The target is a thioredoxin domain-containing protein from unclassified Acidobacteriota.

Target sequence: MSGYYTEVTHSQLAIGTSAPLFELKTPDGRLFRLAEALQRGTVVLVFYKASCPTCQFTFPFIQRIYSKFGTSAGWTLWGISQDDADETIDFARQHGITFDLLIDEYPYAVSSAYGLHNVPAIFMVERGGTITLSEFGFSKSALNRVAGFPFFTPNDGLPATRPG

Starting minibinder sequence: QSEELEKVIEEVLKEEDIDKMAEIMAKWFVKNFGYPEKEEEIRENAKNFLKRSKEAGVNPRLIVVMWFVWPKEEMEEEEEAAQ

Structure prediction before any mutation:
């Protein structure tokens, strides 16, 4: 009798796969398309929920990285939320977030297409549409990859990871 | 027990001095999880955690909560490596 086969078939999309394309709106209704952003270069996607403590802990660090490079970086950074517009605006204010936050409305088709089980989840997508970073939770190595330098160091008092 | 954790969080958040905050956090950790021989190391970790997270703009209460609830496995791995 074949036992339960536990290969990870529902993990978030892996490095080397094609990123599902999507269109999502900001809280103020501006439409953003992944295909268009990829024409300009690398896109960093950070999926989150406003109520998630790990997201609330992680996003201020992401904001510091963005503040250092956001307008002059070779990459675009989007947060993707399952929250409504008011919650998304409140999250940005509460946590000092100034990069674009897009809303994946119920029934969360984009989050589902990316195979999310946990938030926060971070992906890097290259111009050709290939995923080159796929991590979940708070991850110093993932955020250092986004930053392009050791923004976090081993002895800074922060643990290397925290699952979401 | 979660009431005790809430109480120590409030005690830490009353302090303005990061060194005093870290002292309270480390003493409580040792009392509840052991490793009394590492209290100073735990205090330094708490101090650095507070400083780094505060500099990033993390909510002060969340910083303290996250330090207490972060998985113990990483502490055990550090201790095993030290032996």
């Amino acid at each position: 009798m074949s036992g339960y086969y536990t290969e990870v078939t529902h993990s978030q999309l892996a490095i080397g796969t094609s990123a599902p394309l999507f269109e999502l709106k900001t809280p103020d209704g501006r439409l953003f398309r992944l295909a268009e952003a990829l024409q300009r270069g690398t896109v960093v996607l950070v999926f989150y929920k406003a109520s998630c403590p790990t997201c609330q802990f992680t996003f201020p660090f992401i904001q510091r990285i963005y503040s250092k490079f956001g307008t002059s970086a070779g990459w675009t950074l989007w947060g993707i939320s399952q929250d409504d517009a008011d919650e998304t605006i409140d999250f940005a204010r509460q946590h000092g977030i100034t990069f674009d936050l897009l809303i994946d409305e119920y029934p969360y088709a984009v989050s589902s297409a990316y195979g999310l089980h946990n938030v926060p989840a971070i992906f890097m997508v290259e111009r050709g549409g290939t995923i080159t970073l796929s991590e979940f939770g708070f991850s110093k190595s993932a955020l250092n990859r986004v930053a392009g330098f050791p923004f976090f160091t081993p002895n800074d008092g922060l643990p290397a990871t925290r699952p979401g | 027990q979660s009431e005790e954790l809430e109480k120590v969080i409030e005690e830490v958040l009353k302090e303005e001095d990061i060194d005093k905050m870290a002292e309270i956090m480390a003493k409580w950790f040792v009392k509840n999880f052991g490793y009394p021989e590492k209290e100073e190391e735990i205090r330094e970790n708490a101090k650095n955690f507070l400083k780094r997270s505060k500099e990033a703009g993390v909510n002060p209460r969340l910083i303290v909560v996250m330090w207490f609830v972060w998985p113990k496995e990483e502490m055990e791995e550090e201790e095993e490596a030290a032996q």

All structures and binding outcomes here are computed predictions, not measurements.

## Variant 1: position 62

The first substitution is L to D at position 62, in binder helix 4, where leucine rests against target Q56 and F57. The predicted outcome is a large loss of binding. No reliable bound structure emerges, probably because a charged carboxylate is a poor neighbor for a phenyl ring. The starting design remains the current lead.

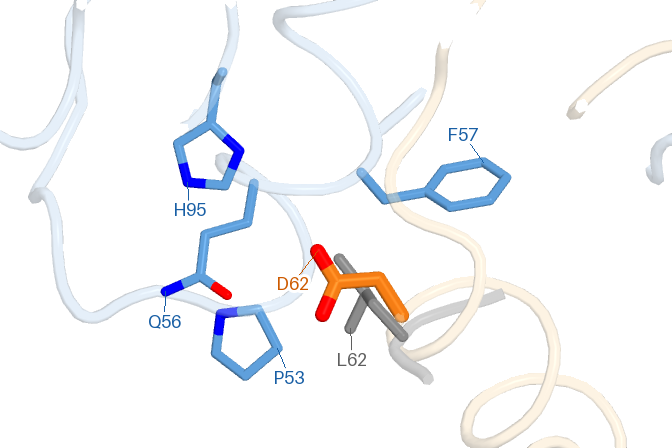
L to D at position 62, overlaid on the earlier pose, with the old side chain gray, the new one orange, and target P53, Q56, F57 and H95 blue. These views use one predicted model apiece and draw its polar contacts as dashes; the text follows the consensus of the predictions, so the two can differ.

## Variant 2: position 56

A to W at position 56 replaces a helix 3 alanine that touches target P60 and F61. Predicted binding strength seems far lower than for the current lead. The variant cannot be placed with confidence, which suggests there is no room for tryptophan.

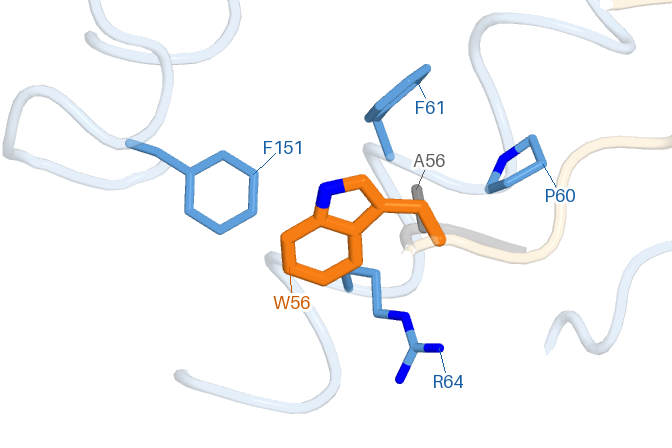
A to W at position 56, beside target P60, F61, R64 and F151.

## Variant 3: positions 56, 57, 58 and 70

This variant combines A to E at position 56, G to V at 57, V to S at 58 and W to Y at 70. Binder A56 and V58 cover target P60 and F61, V58 also meets F57, and binder G57 grazes P60. Binder W70 spans target F57, F138, P159, T161 and R162, hydrogen bonding to the T161 backbone.

If these substitutions are introduced, the predicted verdict for binding is severe impairment. E56 forms a salt bridge with target R64 and V57 takes over V58's contacts, but S58 disengages and Y70 keeps only target P159 and R162. Backbone hydrogen bonds to target G157 and F151 also vanish. These losses may outweigh the gains, though no single substitution can be blamed.

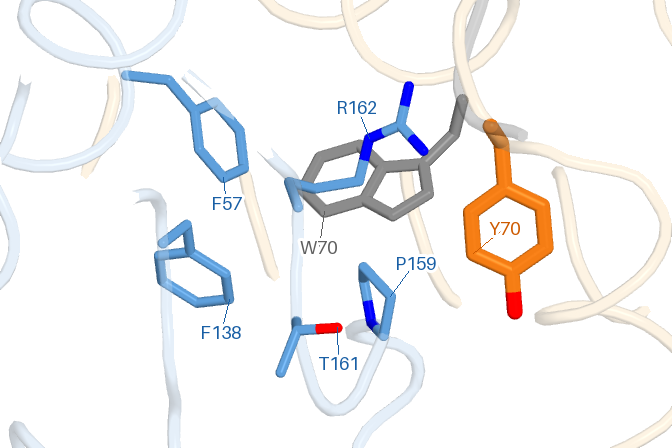
W to Y at position 70, with target F57, F138, P159, T161 and R162.

## Variant 4: positions 45, 48, 49 and 74

Next come N to H at position 45, N to Y at 48, F to R at 49 and E to R at 74. Binder N45 hydrogen bonds to the target's G157 backbone, and N48 brushes the same loop. F49 nestles against target F57, G157, L158 and P159, while E74 touches P159.

The computed result is much weaker binding, with no dependable pose. Putting a charge into F49's nonpolar surroundings is a plausible cause, but it is not tested alone.

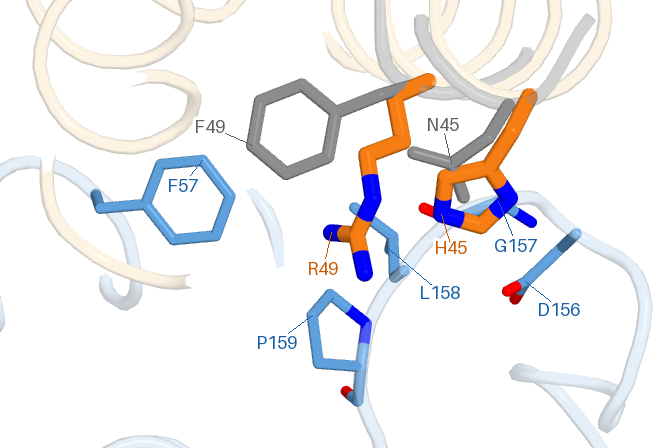
F to R at position 49 and N to H at 45, overlaid on the earlier pose near target F57 and D156 through P159.

## Variant 5: positions 45, 55, 62 and 74

The substitutions are N to S at position 45, E to H at 55, L to P at 62 and E to L at 74. On the target, the old residues respectively bond to G157, skim R64, cover Q56 and F57, and touch P159.

Against the current lead, the predicted binding outcome is a large loss. No convincing complex forms. Proline, which lacks a backbone NH, may distort helix 4 as well as removing leucine's contacts, although the other substitutions could contribute.

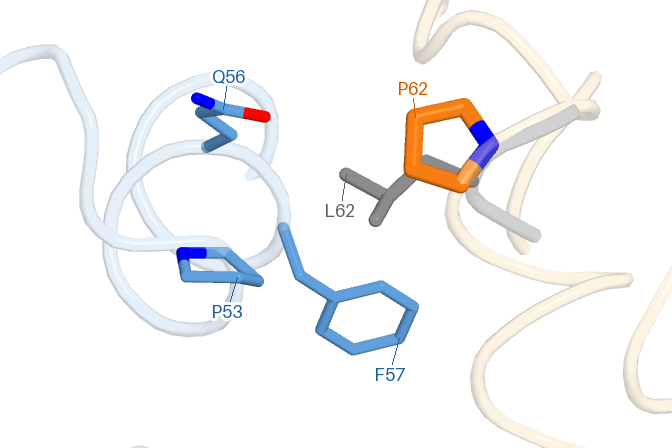
L to P at position 62, overlaid on the earlier pose beside target P53, Q56 and F57.

## Variant 6: position 52

R to E at position 52 reverses a charge in helix 3. The arginine lies along target F61, F151, F152 and L158 and hydrogen bonds to the F151 backbone. The consequence is that predicted binding worsens sharply.

E52 touches only target D156 and L158. Binder N48 gains a bond to target N155, while N45 loses its bond to G157. Glutamate probably fails because it is shorter and cannot donate a hydrogen bond to a backbone carbonyl.

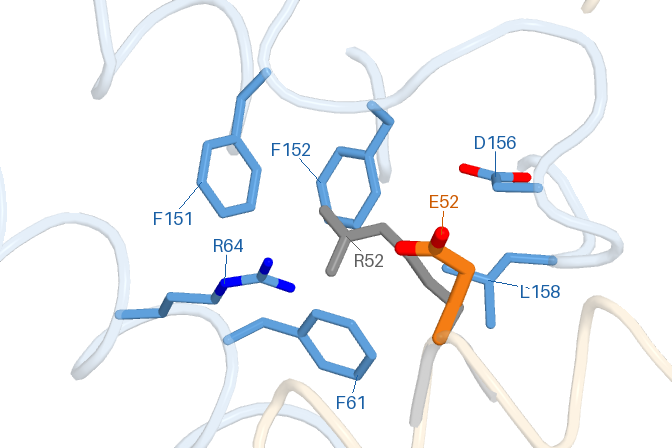
R to E at position 52, among target F61, F151, F152, D156 and L158.

## Variant 7: positions 56, 69, 70 and 71

Here A to D at position 56 joins V to P at 69, W to F at 70 and P to Y at 71. Binder A56 touches target P60 and F61, W70 links target F57 to the loop around T161, and V69 and P71 graze target R162.

The predicted outcome is a steep loss of binding. D56 and binder E77 gain salt bridges to target R64 and R162, respectively. F70 bonds to R162 through its backbone but gives up target F138 and T161, and P69 and Y71 make no lasting contact. The smaller ring, a helical proline or the change at 56 could each be responsible.

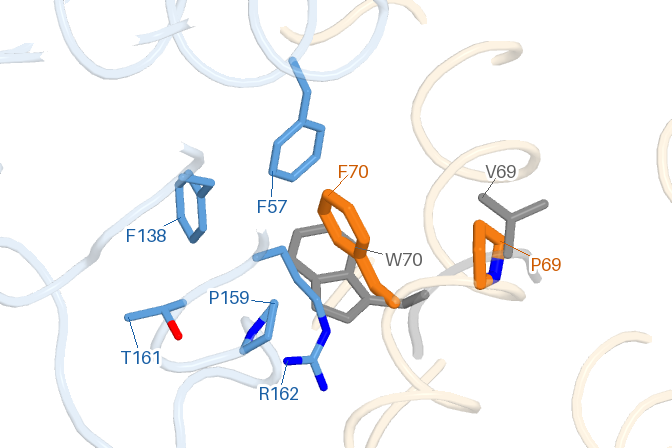
W to F at position 70 and V to P at 69, with target F57, F138, P159, T161 and R162.

## Variant 8: position 66

M to S at position 66 shortens a helix 4 side chain that reaches target F57 and R162. Modelled binding strength seems far below that of the current lead.

S66 retains only F57, which binder S53 now also touches. Binder W70 loses target F138 and its bond to T161, and N45 loses its bond to G157. A small polar serine probably covers F57 poorly.

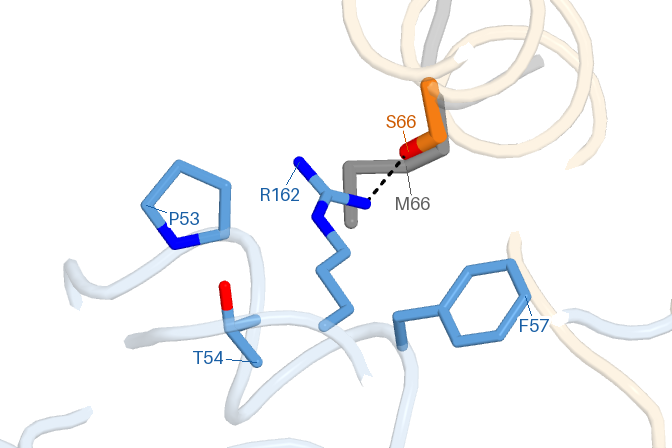
M to S at position 66, near target P53, T54, F57 and R162.

## Variant 9: position 56

A to N at position 56 revisits the alanine facing target P60 and F61. With this substitution, the expected verdict for binding is major impairment.

N56 trades target P60 for R64. Binder R52 gains a salt bridge to target D156 but stops leaning on F151, and N45's bond to G157 disappears. Even a modestly larger side chain appears to unsettle this close fit.

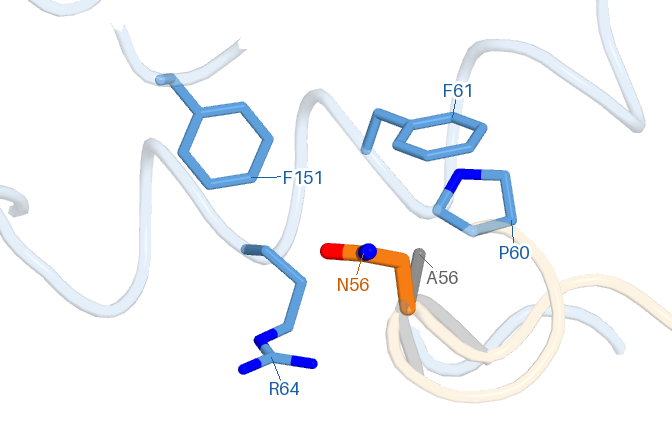
A to N at position 56, beside target P60, F61, R64 and F151.

## Variant 10: positions 33, 54, 60 and 66

The binder receives F to Y at position 33, K to L at 54, P to E at 60 and M to L at 66. Of the old residues, only M66 consistently touches the target, at F57 and R162. The computation gives tighter binding, and all four substitutions carry forward in the new current lead.

L66 touches F57, while the other three stay off the interface. Leucine may suit that ring, or the others may help the binder's fold, but the contacts do not explain the gain. Binder N45 and W70 lose the same interactions as in variant 8, so those losses alone are unlikely to explain serine's result.

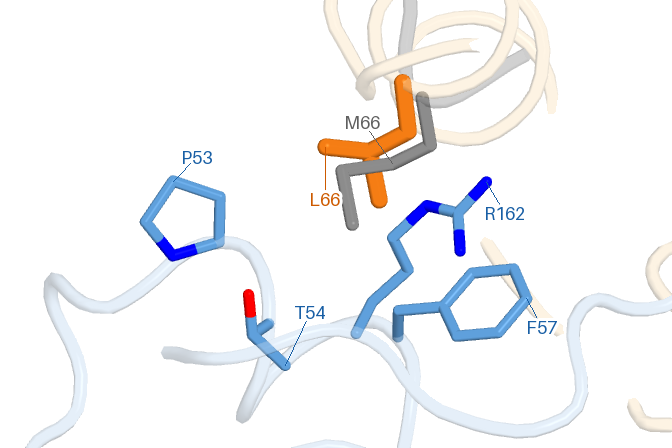
M to L at position 66, near target P53, T54, F57 and R162.

## Variant 11: position 62

L to M at position 62 replaces a leucine that now meets target P53, Q56 and F57. Compared with the current lead, the predicted binding outcome is a heavy loss. M62 keeps only P53, suggesting that this site needs leucine's branched shape as well as its hydrophobicity.

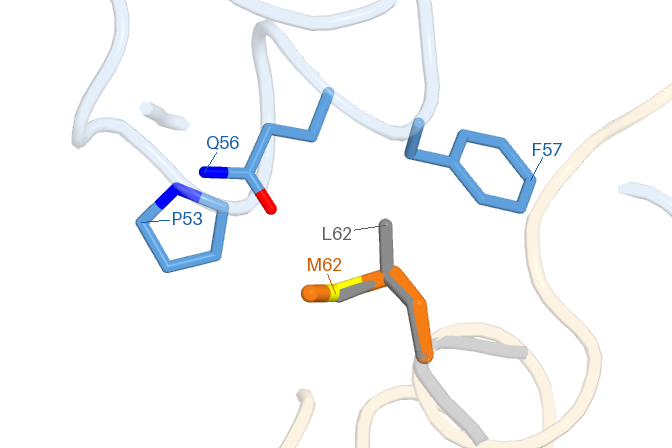
L to M at position 62, with target P53, Q56 and F57.

## Variant 12: positions 52, 62, 71 and 74

This variant carries R to K at position 52, L to F at 62, P to L at 71 and E to D at 74. Binder R52 lies against target F61, F151, F152 and L158, and L62 against P53, Q56 and F57. P71's backbone hydrogen bonds to target R162, while E74 forms a salt bridge with R162 and touches P159.

Here, modelled binding worsens greatly. K52 keeps the bond to F151 but loses F61, F62 touches only Q56, and L71 disengages. D74 preserves the salt bridge, and binder N45 regains its bond. Reduced coverage of target F57 and F61 is a likely cause.

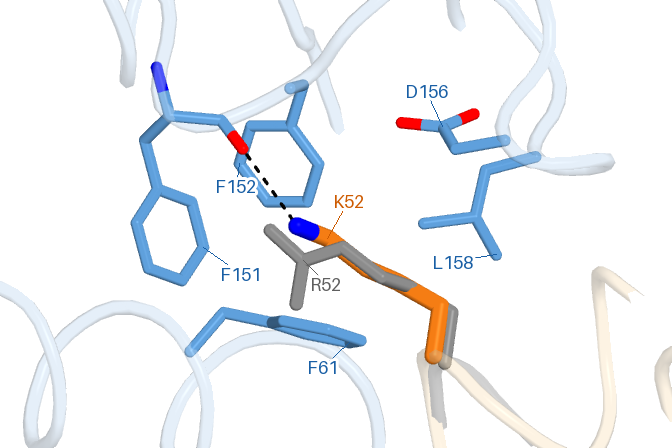
R to K at position 52, among target F61, F151, F152, D156 and L158.

## Variant 13: positions 48, 56, 58 and 74

The substitutions are N to Y at position 48, A to I at 56, V to F at 58 and E to F at 74. Binder N48 skims target N155 through G157, A56 and V58 together cover F57, P60 and F61, and E74 meets P159 and R162.

The expected outcome is a large loss of binding, with no trustworthy pose. Crowding at 56 and 58 is a reasonable guess, consistent with the earlier replacements of A56.

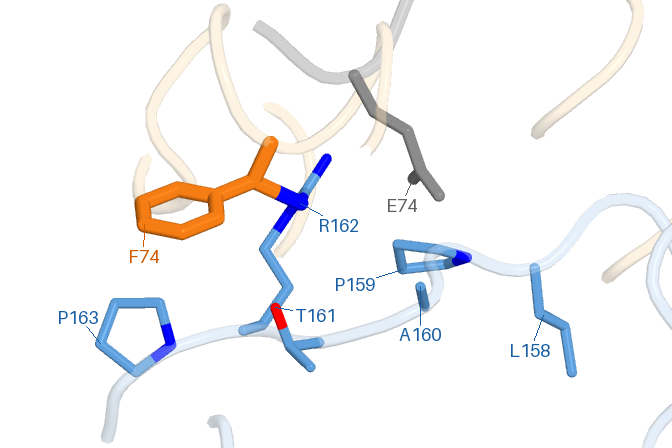
E to F at position 74, alongside target L158 through P163.

## Variant 14: position 74

E to L at position 74 removes the glutamate that touches target P159 and pairs with R162. Predicted binding strength seems about level with the current lead, which stays in place. L74 has no persistent target contact, so the glutamate's interactions appear dispensable, as exposed salt bridges often are.

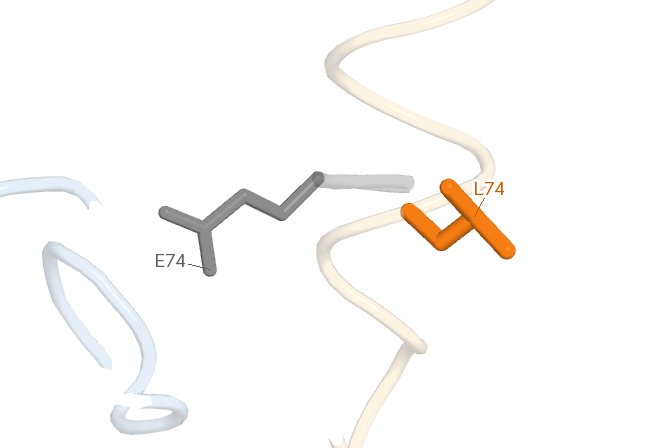
E to L at position 74, with the old binder overlaid on the new pose.

## Variant 15: position 71

P to K at position 71 replaces the helix 4 proline whose backbone bonds to target R162. If it is introduced, the predicted verdict for binding is improvement, and this variant becomes the current lead.

K71 itself makes no stable contact with the target. Elsewhere, binder N45 regains its bond to target G157, R52 reaches D156, and L66 reaches P53. Removing proline may let the helix form more regularly and seat the binder better.

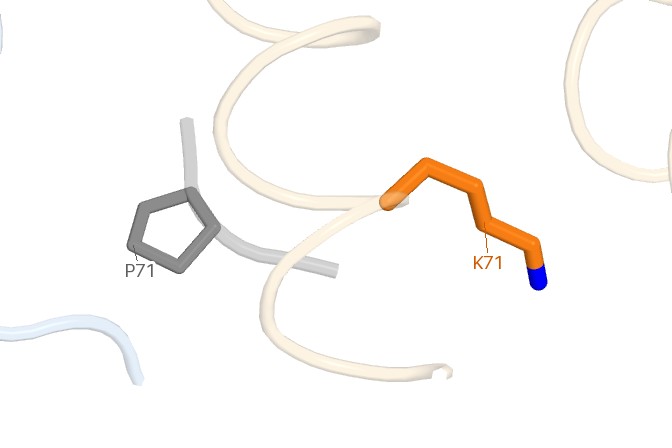
P to K at position 71, with the old binder overlaid on the new pose.

## What this target wants

Variant 15 is the best design overall, with far better predicted binding than the start. It carries F to Y at position 33, K to L at 54, P to E at 60, M to L at 66 and P to K at 71.

Final sequence: QSEELEKVIEEVLKEEDIDKMAEIMAKWFVKNYGYPEKEEEIRENAKNFLKRSLEAGVNERLIVVLWFVWKKEEMEEEEEAAQ

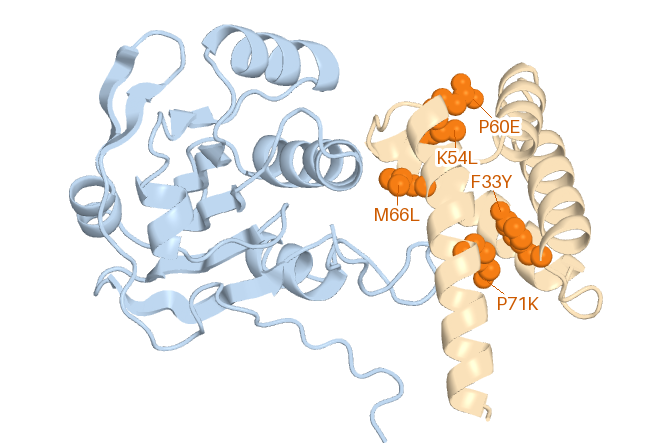
The final complex, with the target pale blue, the binder pale orange and the substituted side chains as orange spheres.

The predictions favor a closely fitted nonpolar surface over target F57, P60 and F61. On the binder, that means a small alanine at 56, leucine at 62 and a substantial hydrophobic residue such as leucine at 66. They also favor arginine at 52, which reaches the target's aromatic rings and its F151 backbone. Binder F49, V58 and W70 look worth keeping, although they are only ever changed alongside other positions. Binder E73 and E77 pair with target R162 in the final design, while position 74 tolerates losing its charge.

The predictions disfavor extra bulk at 56, short polar or acidic replacements at 52, 62 and 66, and probably proline within helix 4. New salt bridges do not rescue any variant that disturbs the central fit.